# A helical minibinder against an archaeal UPF0179 protein

The starting design was an 88-residue minibinder, modelled with its third and fourth helices lying against the target, the archaeal UPF0179 protein DRN89_00065.

Target sequence: MSEKKITTFVGEAQAIEGLTFVFVGKTTECDECKLKPVCIDNLEKGRVYRVVSVKDKVHSCPIHKDHVRLVEVEIAPIDVLIDPNLAYEGAIITFTPLLCHEERCKYYRYCHPPGLNPGEKCRIIKVKKKVQCPIDGVLMKATVIPQL

Starting design: NELKRRQYRFLKRLFERQIERVRRAGLGRIADEIEREVKRLQSLGLEPLDLLYLAQAVFIKGLEDAPPHVLHAVNERLNYSISEIAKQ

Structure prediction before any mutation:
């Protein structure tokens, strides 16, 4: 269930339906841009978005060599590991992963996902399966959406 | 298997090209740091998509103070590549 579509401008290379991107934030050149409210201020640095529609409108941009294109995006769903006791679809939880630095772990990306920081609230949209963490015991794979 | 071997070869070339982009932008010290970290990640036996996400984080962090057009160009290429590998 997607809740909110956000209108924004992206570089032409990213104006592809289904493409996900990490938003890397603004620059000082953007402070003077008339598009700032619709291009930069409506997105959060480090969040992952997915392009859901591509529009015809374009605009010049000092950062993108050619131009930027109007799109609609939504916050991308994020796969994570959560406490099985909290794993109820539709629930809003606080994302509290174990601070484990073992990059060789096959679950590392689900404990350190792109687009969701520890302490942030998120809604569970899909509960998948239990996994065994050698440090933290039984955890639950789930798909969540950050709640801002 | 054969799909994963092709993906690792693709990722190796992808990372090399983005590191060269950073170097050609006059950011040789930053490029060297990113290259060292990406090569370390490549040695960890990670699945291709996991490797790509972690490498993206290294590039974004390494380029946080770089000229914006460099950061955006690299990130756009990595975002596209993530989407392509995720489809496979």
């Amino acid at each position: 269930m997607s809740e909110k579509k956000i209108t924004t401008f992206v570089g032409e290379a990213q104006a592809i339906e289904g493409l996900t991107f990490v938003f890397v934030g603004k620059t000082t050149e953007c402070d003077e841009c008339k598009l700032k409210p619709v291009c930069i201020d409506n997105l959060e640095k480090g969040r992952v978005y997915r392009v859901v529609s591509v529009k015809d409108k374009v605009h010049s941009c000092p950062i993108h060599k050619d131009h930027v294109r109007l799109v609609e995006v939504e916050i991308a769903p994020i796969d994570v590991l959560i406490d099985p006791n909290l794993a109820y679809e539709g629930a809003i939880i606080t994302f509290t992963p174990l601070l484990c630095h073992e990059e060789r772990c096959k679950y590392y990306r689900y404990c350190h996902p792109p687009g969701l920081n520890p302490g942030e609230k998120c809604r569970i949209i899909k509960v998948k399966k239990k996994v065994q963490c050698p440090i933290d015991g039984v955890l639950m794979k789930a798909t969540v959406i950050p709640q801002l | 298997n054969e799909l994963k071997r092709r993906q690792y070869r693709f990722l190796k070339r992808l990372f090399e090209r983005q590191i060269e982009r950073v170097r050609r932008a006059g950011l040789g010290r930053i490029a060297d740091e990113i290259e060292r970290e990406v090569k370390r990640l490549q040695s960890l036996g990670l699945e291709p998509l996991d490797l790509l996400y972690l490498a993206q984080a290294v590039f974004i962090k390494g380029l946080e103070d770089a000229p914006p057009h460099v950061l955006h160009a690299v990130n756009e290429r990595l975002n596209y590549s993530i989407s392509e590998i995720a489809k496979q």

All structures and outcomes here came from computational prediction, and none was confirmed by experiment.

Binder helix 4 ran along the target strand spanning Leu19 to Val22, hydrogen-bonding to its backbone through Asn75, Asn79 and Ser83. Binder Ile60, Leu71 and His72 gathered around target Val24 in the following loop. At another patch, Asp50, Tyr53 and Leu54 of binder helix 3 met target Tyr108, Arg109 and Pro114, while helix 2 reached target Glu103 and Arg104.

Each round altered the best design so far, called the parent sequence. Every replacement was in the binder.

## The rim of the interface

Round 1 tried R40M+L46Y, and predicted binding was essentially unchanged. In binder helix 2, methionine gave up the salt bridge from Arg40 to target Glu103. In the next loop, Leu46 had only grazed that glutamate, whereas tyrosine hydrogen-bonded to its backbone and rested against target Lys106. Binder Asp50 and Leu54 also gained contacts with target Tyr110 and Arg109, respectively. Gains and losses may have cancelled, and the parent sequence was retained.

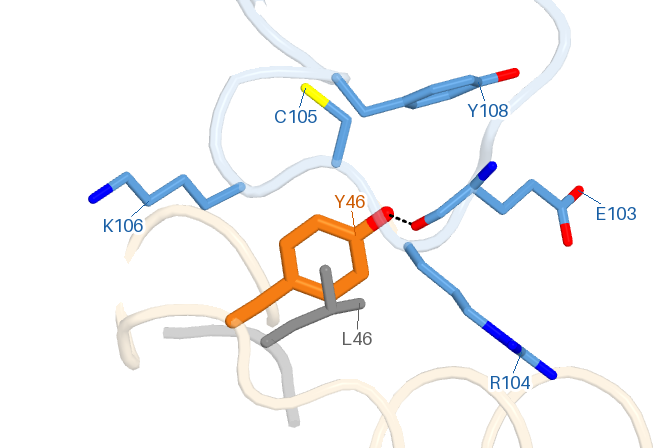
L46Y near target Glu103 and Lys106, with the old side chain in gray, the new one in orange and target residues in blue. Each close-up shows one of several predicted models, with close polar atoms joined by dashes; only those that persist from model to model count as bonds in the text.

In round 2, H69F scored about level with the parent sequence and was not kept. Histidine and phenylalanine alike only brushed target Ile63 from helix 4, so the more hydrophobic ring probably had little surface to bury.

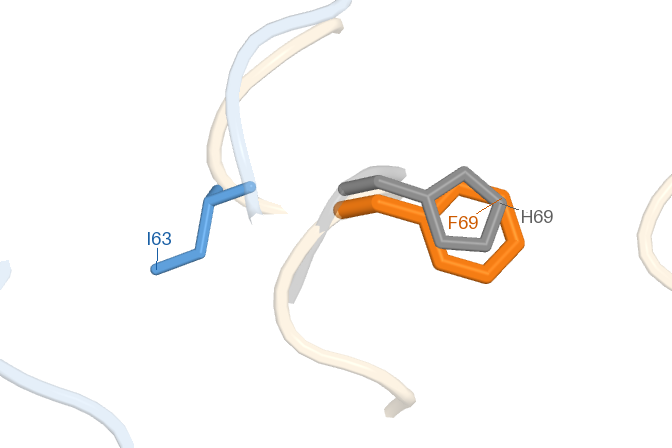
H69F beside target Ile63.

## The face toward target Gln14 and Val22

Round 3 combined L41V+E76K and greatly underperformed in silico. Binder Leu41, in helix 2, had scarcely reached target Glu103, but Glu76, in helix 4, had leaned on target Gln14 and hydrogen-bonded to His64. The variant could not be placed reliably on the target. Reversing the charge beside that histidine was a plausible cause, although the pairing left either replacement suspect.

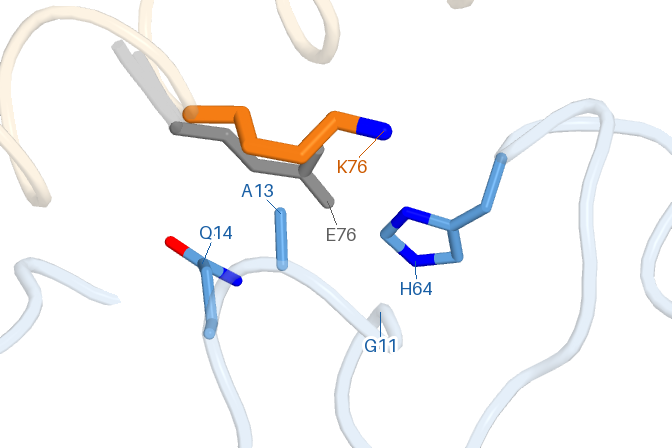
E76K with target Gln14 and His64.

I60V, in round 4, reduced predicted binding. From helix 3, binder Ile60 had touched target Val22 and Val24; valine, a carbon smaller, kept only Val24. Binder Leu44 also lost its packing against target Glu103. This hydrophobic patch seemed to need the reach of isoleucine.

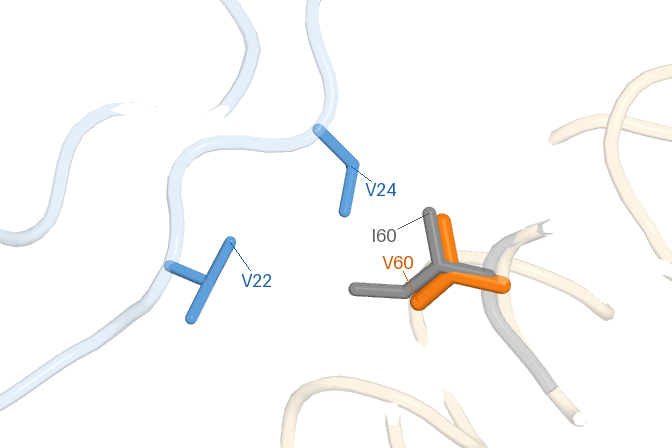
I60V facing target Val22 and Val24.

Round 5 introduced N79Q, giving a far poorer predicted binder. In helix 4, Asn79 had rested on target Phe21 while hydrogen-bonding to Gln14 and the Val22 backbone. With glutamine, no dependable arrangement emerged. Since both side chains end in an amide, the extra methylene probably carried that group out of register with its partners.

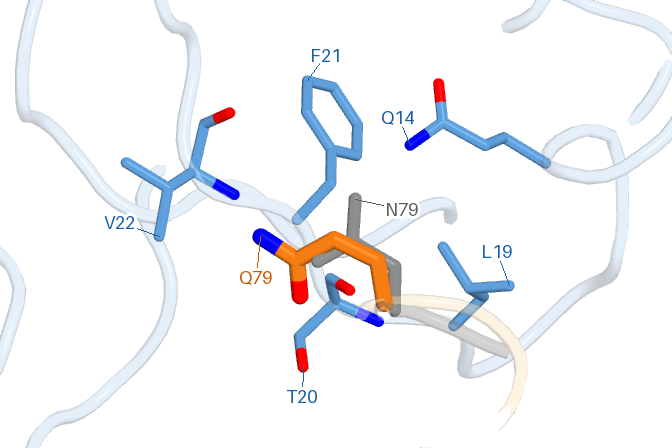
N79Q among target Gln14, Phe21 and Val22.

With E76N, round 6 scored below the parent sequence. Binder Asn76 still lay against target Gln14 and added a backbone hydrogen bond to it, but the bond to target His64 was gone. The longer, negatively charged glutamate appeared better suited to reaching that histidine.

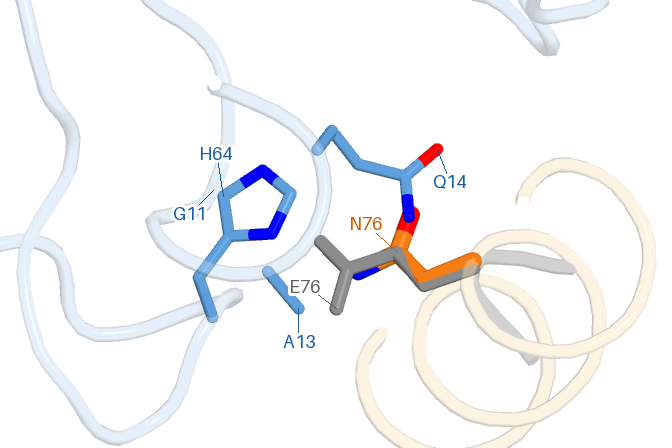
E76N near target Gln14 and His64.

## The start of helix 3 and its loop

In round 7, L49I improved predicted binding and became part of the parent sequence. Both side chains, early in binder helix 3, made only glancing contact with target Arg109. The contacts did not explain the gain.

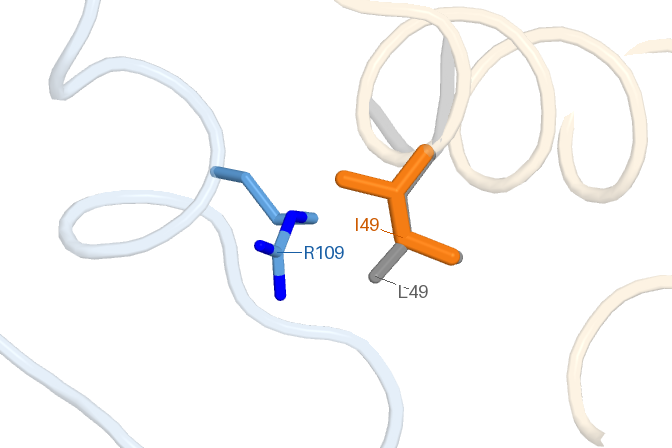
L49I beside target Arg109.

Round 8 paired L46D+I49T, and predicted binding was sharply reduced. Binder Leu46 and Ile49 had only skimmed target Glu103 and Arg109, respectively, yet the variant had no trustworthy placement. Aspartate may have been repelled by the glutamate, or the loss of hydrophobic side chains may have unsettled the turn into helix 3. Neither replacement was tested alone.

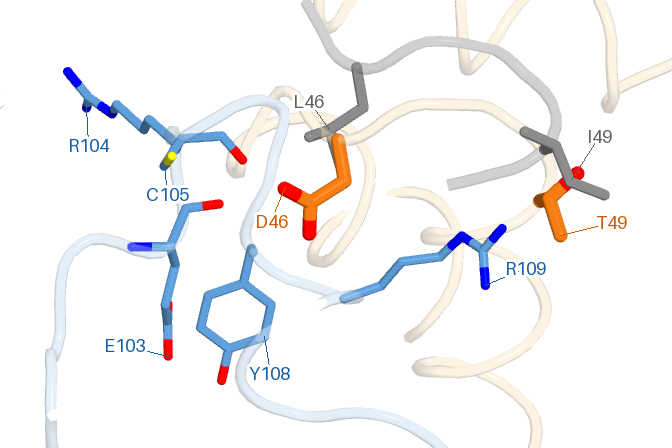
L46D+I49T near target Glu103, Arg104 and Arg109.

## Along the target strand and the Val24 loop

H72M, in round 9, scored far below the parent sequence. There, His72 of binder helix 4 had nestled against target Val24 and Ile63 and hydrogen-bonded to the Gly25 backbone. Methionine kept Ile63 and reached His64 but lost the Val24 and Gly25 contacts. A flexible, nonpolar chain apparently could not substitute for a ring that offered both packing and hydrogen bonding.

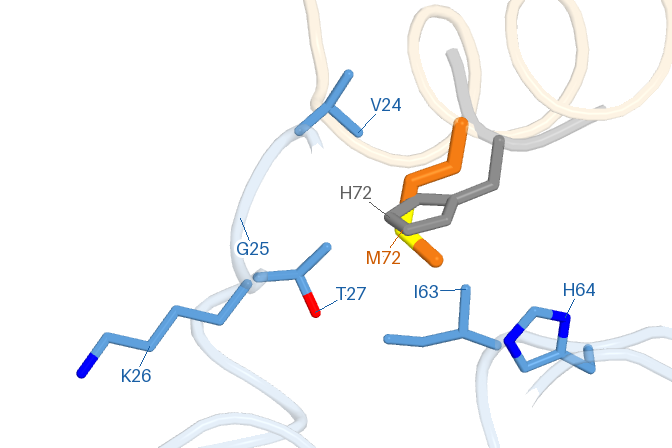
H72M with target Val24, Gly25, Ile63 and His64.

Round 10 tested L71E, which underperformed in silico by a wide margin. Binder Leu71, also in helix 4, had covered target Val24, and with glutamate the predicted complex became uncertain. Burying a charge against valine costs hydration and supplies no polar partner, a likely reason for the drop.

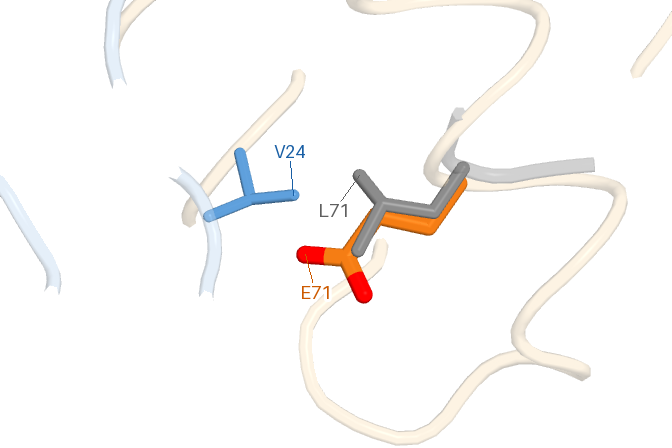
L71E facing target Val24.

Q56R, in round 11, outperformed the parent sequence in silico and was carried forward. Binder Gln56, in helix 3, by then made only marginal contact with target Val22, whereas arginine packed against it. The long hydrocarbon stem of arginine may have covered the valine while leaving the charge in solvent. The gain came even though binder Asn79 lost its hydrogen bond to the target Val22 backbone.

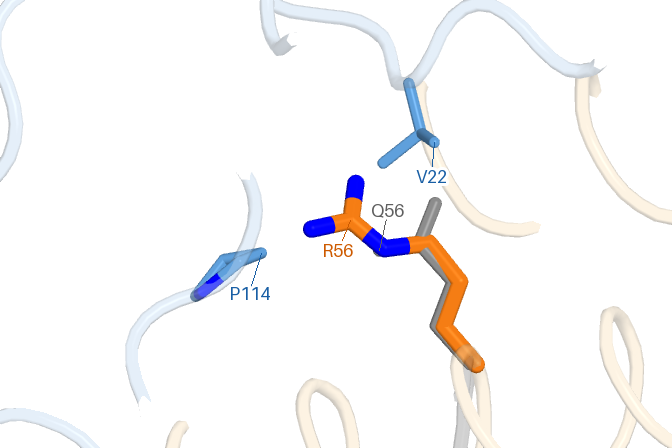
Q56R near target Val22 and Pro114.

Round 12 made N75S and yielded a much poorer predicted binder. From helix 4, Asn75 had hydrogen-bonded to the target Val22 backbone and touched Val24. The serine variant had no reliable binding geometry. Its hydroxyl probably sat too close to the helix to reach the strand as the amide had.

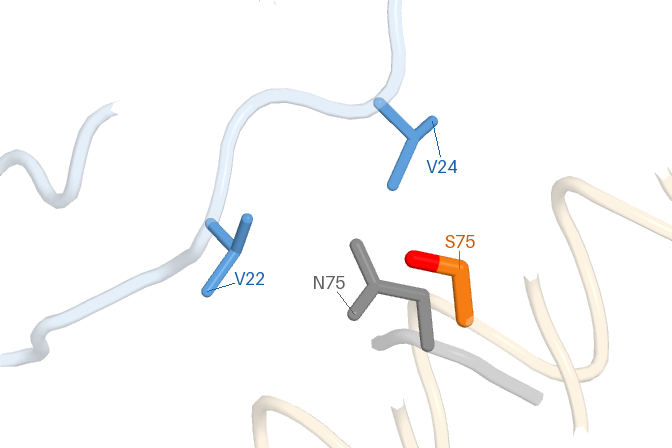
N75S alongside target Val22 and Val24.

In round 13, A57R+S83N improved predicted binding, and both replacements entered the parent sequence. Binder Ala57, in helix 3, had lacked any consistent target contact, but arginine reached far enough to hydrogen-bond to the target His112 backbone. In helix 4, Ser83 at this stage only rested on target Leu19; asparagine kept that contact and hydrogen-bonded to the backbone and side chain of Thr20. Either set of new bonds, or both, could have supplied the gain.

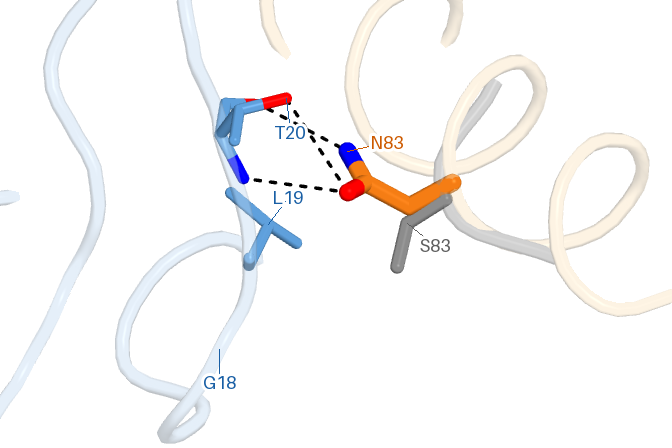
S83N with target Gly18, Leu19 and Thr20.

N79L+N83V, in round 14, greatly reduced predicted binding. These helix 4 asparagines had hydrogen-bonded to target Gln14 and Thr20 while touching Phe21 and Leu19. The variant could not be positioned with confidence. Leucine and valine side chains cannot form such bonds, which suggested that packing alone was insufficient here, though their separate effects remained unknown.

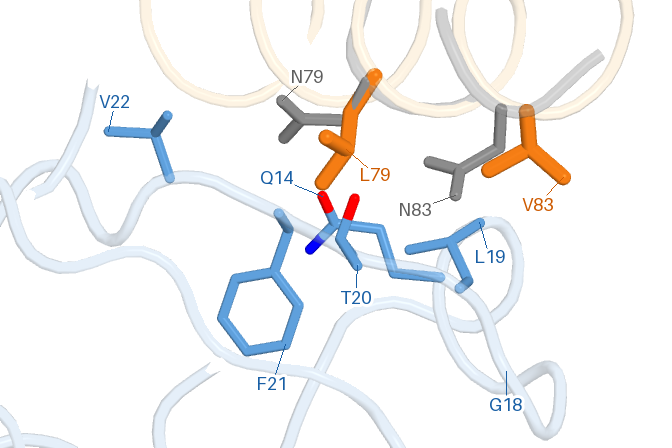
N79L+N83V laid onto the earlier design's pose, near target Gln14, Leu19, Thr20 and Phe21.

## Around target Glu103

Round 15 tried L46F, which scored below the parent sequence. In the binder loop, Leu46 had lightly touched target Glu103 and Arg104, and phenylalanine merely grazed Glu103, Cys105 and Lys106. Binder Asp50 gained packing against target Arg109, but binder Pro68 lost its contact with target Ile63, and binder Asn83 its bond to the target Thr20 side chain. The ring may have nudged the binder enough to loosen helix 4.

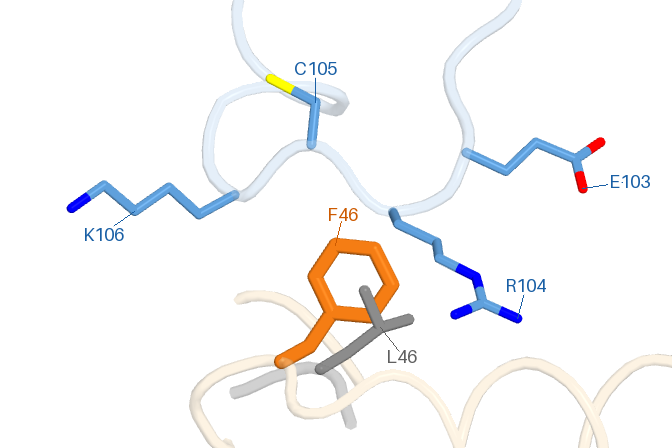
L46F near target Glu103, Cys105 and Lys106.

L41Q, in round 16, left predicted binding about the same and was not adopted. Like leucine, glutamine in helix 2 hardly met target Glu103, although binder Leu46 gained packing against target Arg104. Position 41 seemed to contribute little directly.

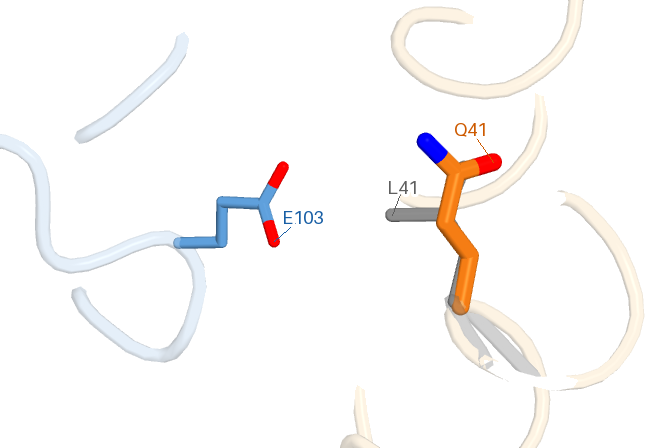
L41Q beside target Glu103.

## The interface as a whole

The best design overall carried L49I+Q56R+A57R+S83N and was a far better predicted binder than the starting design, with a confidently modelled interface.

Final sequence: NELKRRQYRFLKRLFERQIERVRRAGLGRIADEIEREVKRLQSLGLEPIDLLYLARRVFIKGLEDAPPHVLHAVNERLNYSINEIAKQ

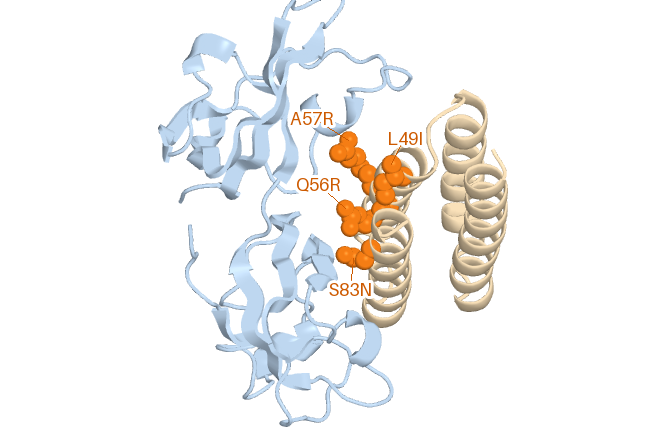
The final complex, with the target in pale blue, the binder in pale orange and side chains that differ from the start as orange spheres.

Along the target strand, the predictions favored polar side chains of closely matched length. Binder Asn75 bonded to the target Val22 backbone, Asn79 to Gln14 and Asn83 to Thr20, while binder Glu76 reached target His64. Around target Val24, they favored hydrophobic cover from binder Ile60 and Leu71, together with the ring of His72.

In helix 3, they favored Ile49, for unclear reasons, and the long Arg56 over target Val22. Binder Arg57 reached target His112, although its predicted benefit was seen only together with Asn83. The salt bridge from binder Asp50 to target Arg109 and the packing of binder Tyr53 and Leu54 remained in the final model, but these positions were never varied. Binder positions 40, 41, 46 and 69 tolerated some replacements without improving the prediction.

The changes to avoid, by these predictions, were shortening binder Ile60, Asn75 or Glu76, lengthening Asn79, exchanging His72 for methionine, making positions 79 and 83 nonpolar together, and setting a negative charge against target Val24.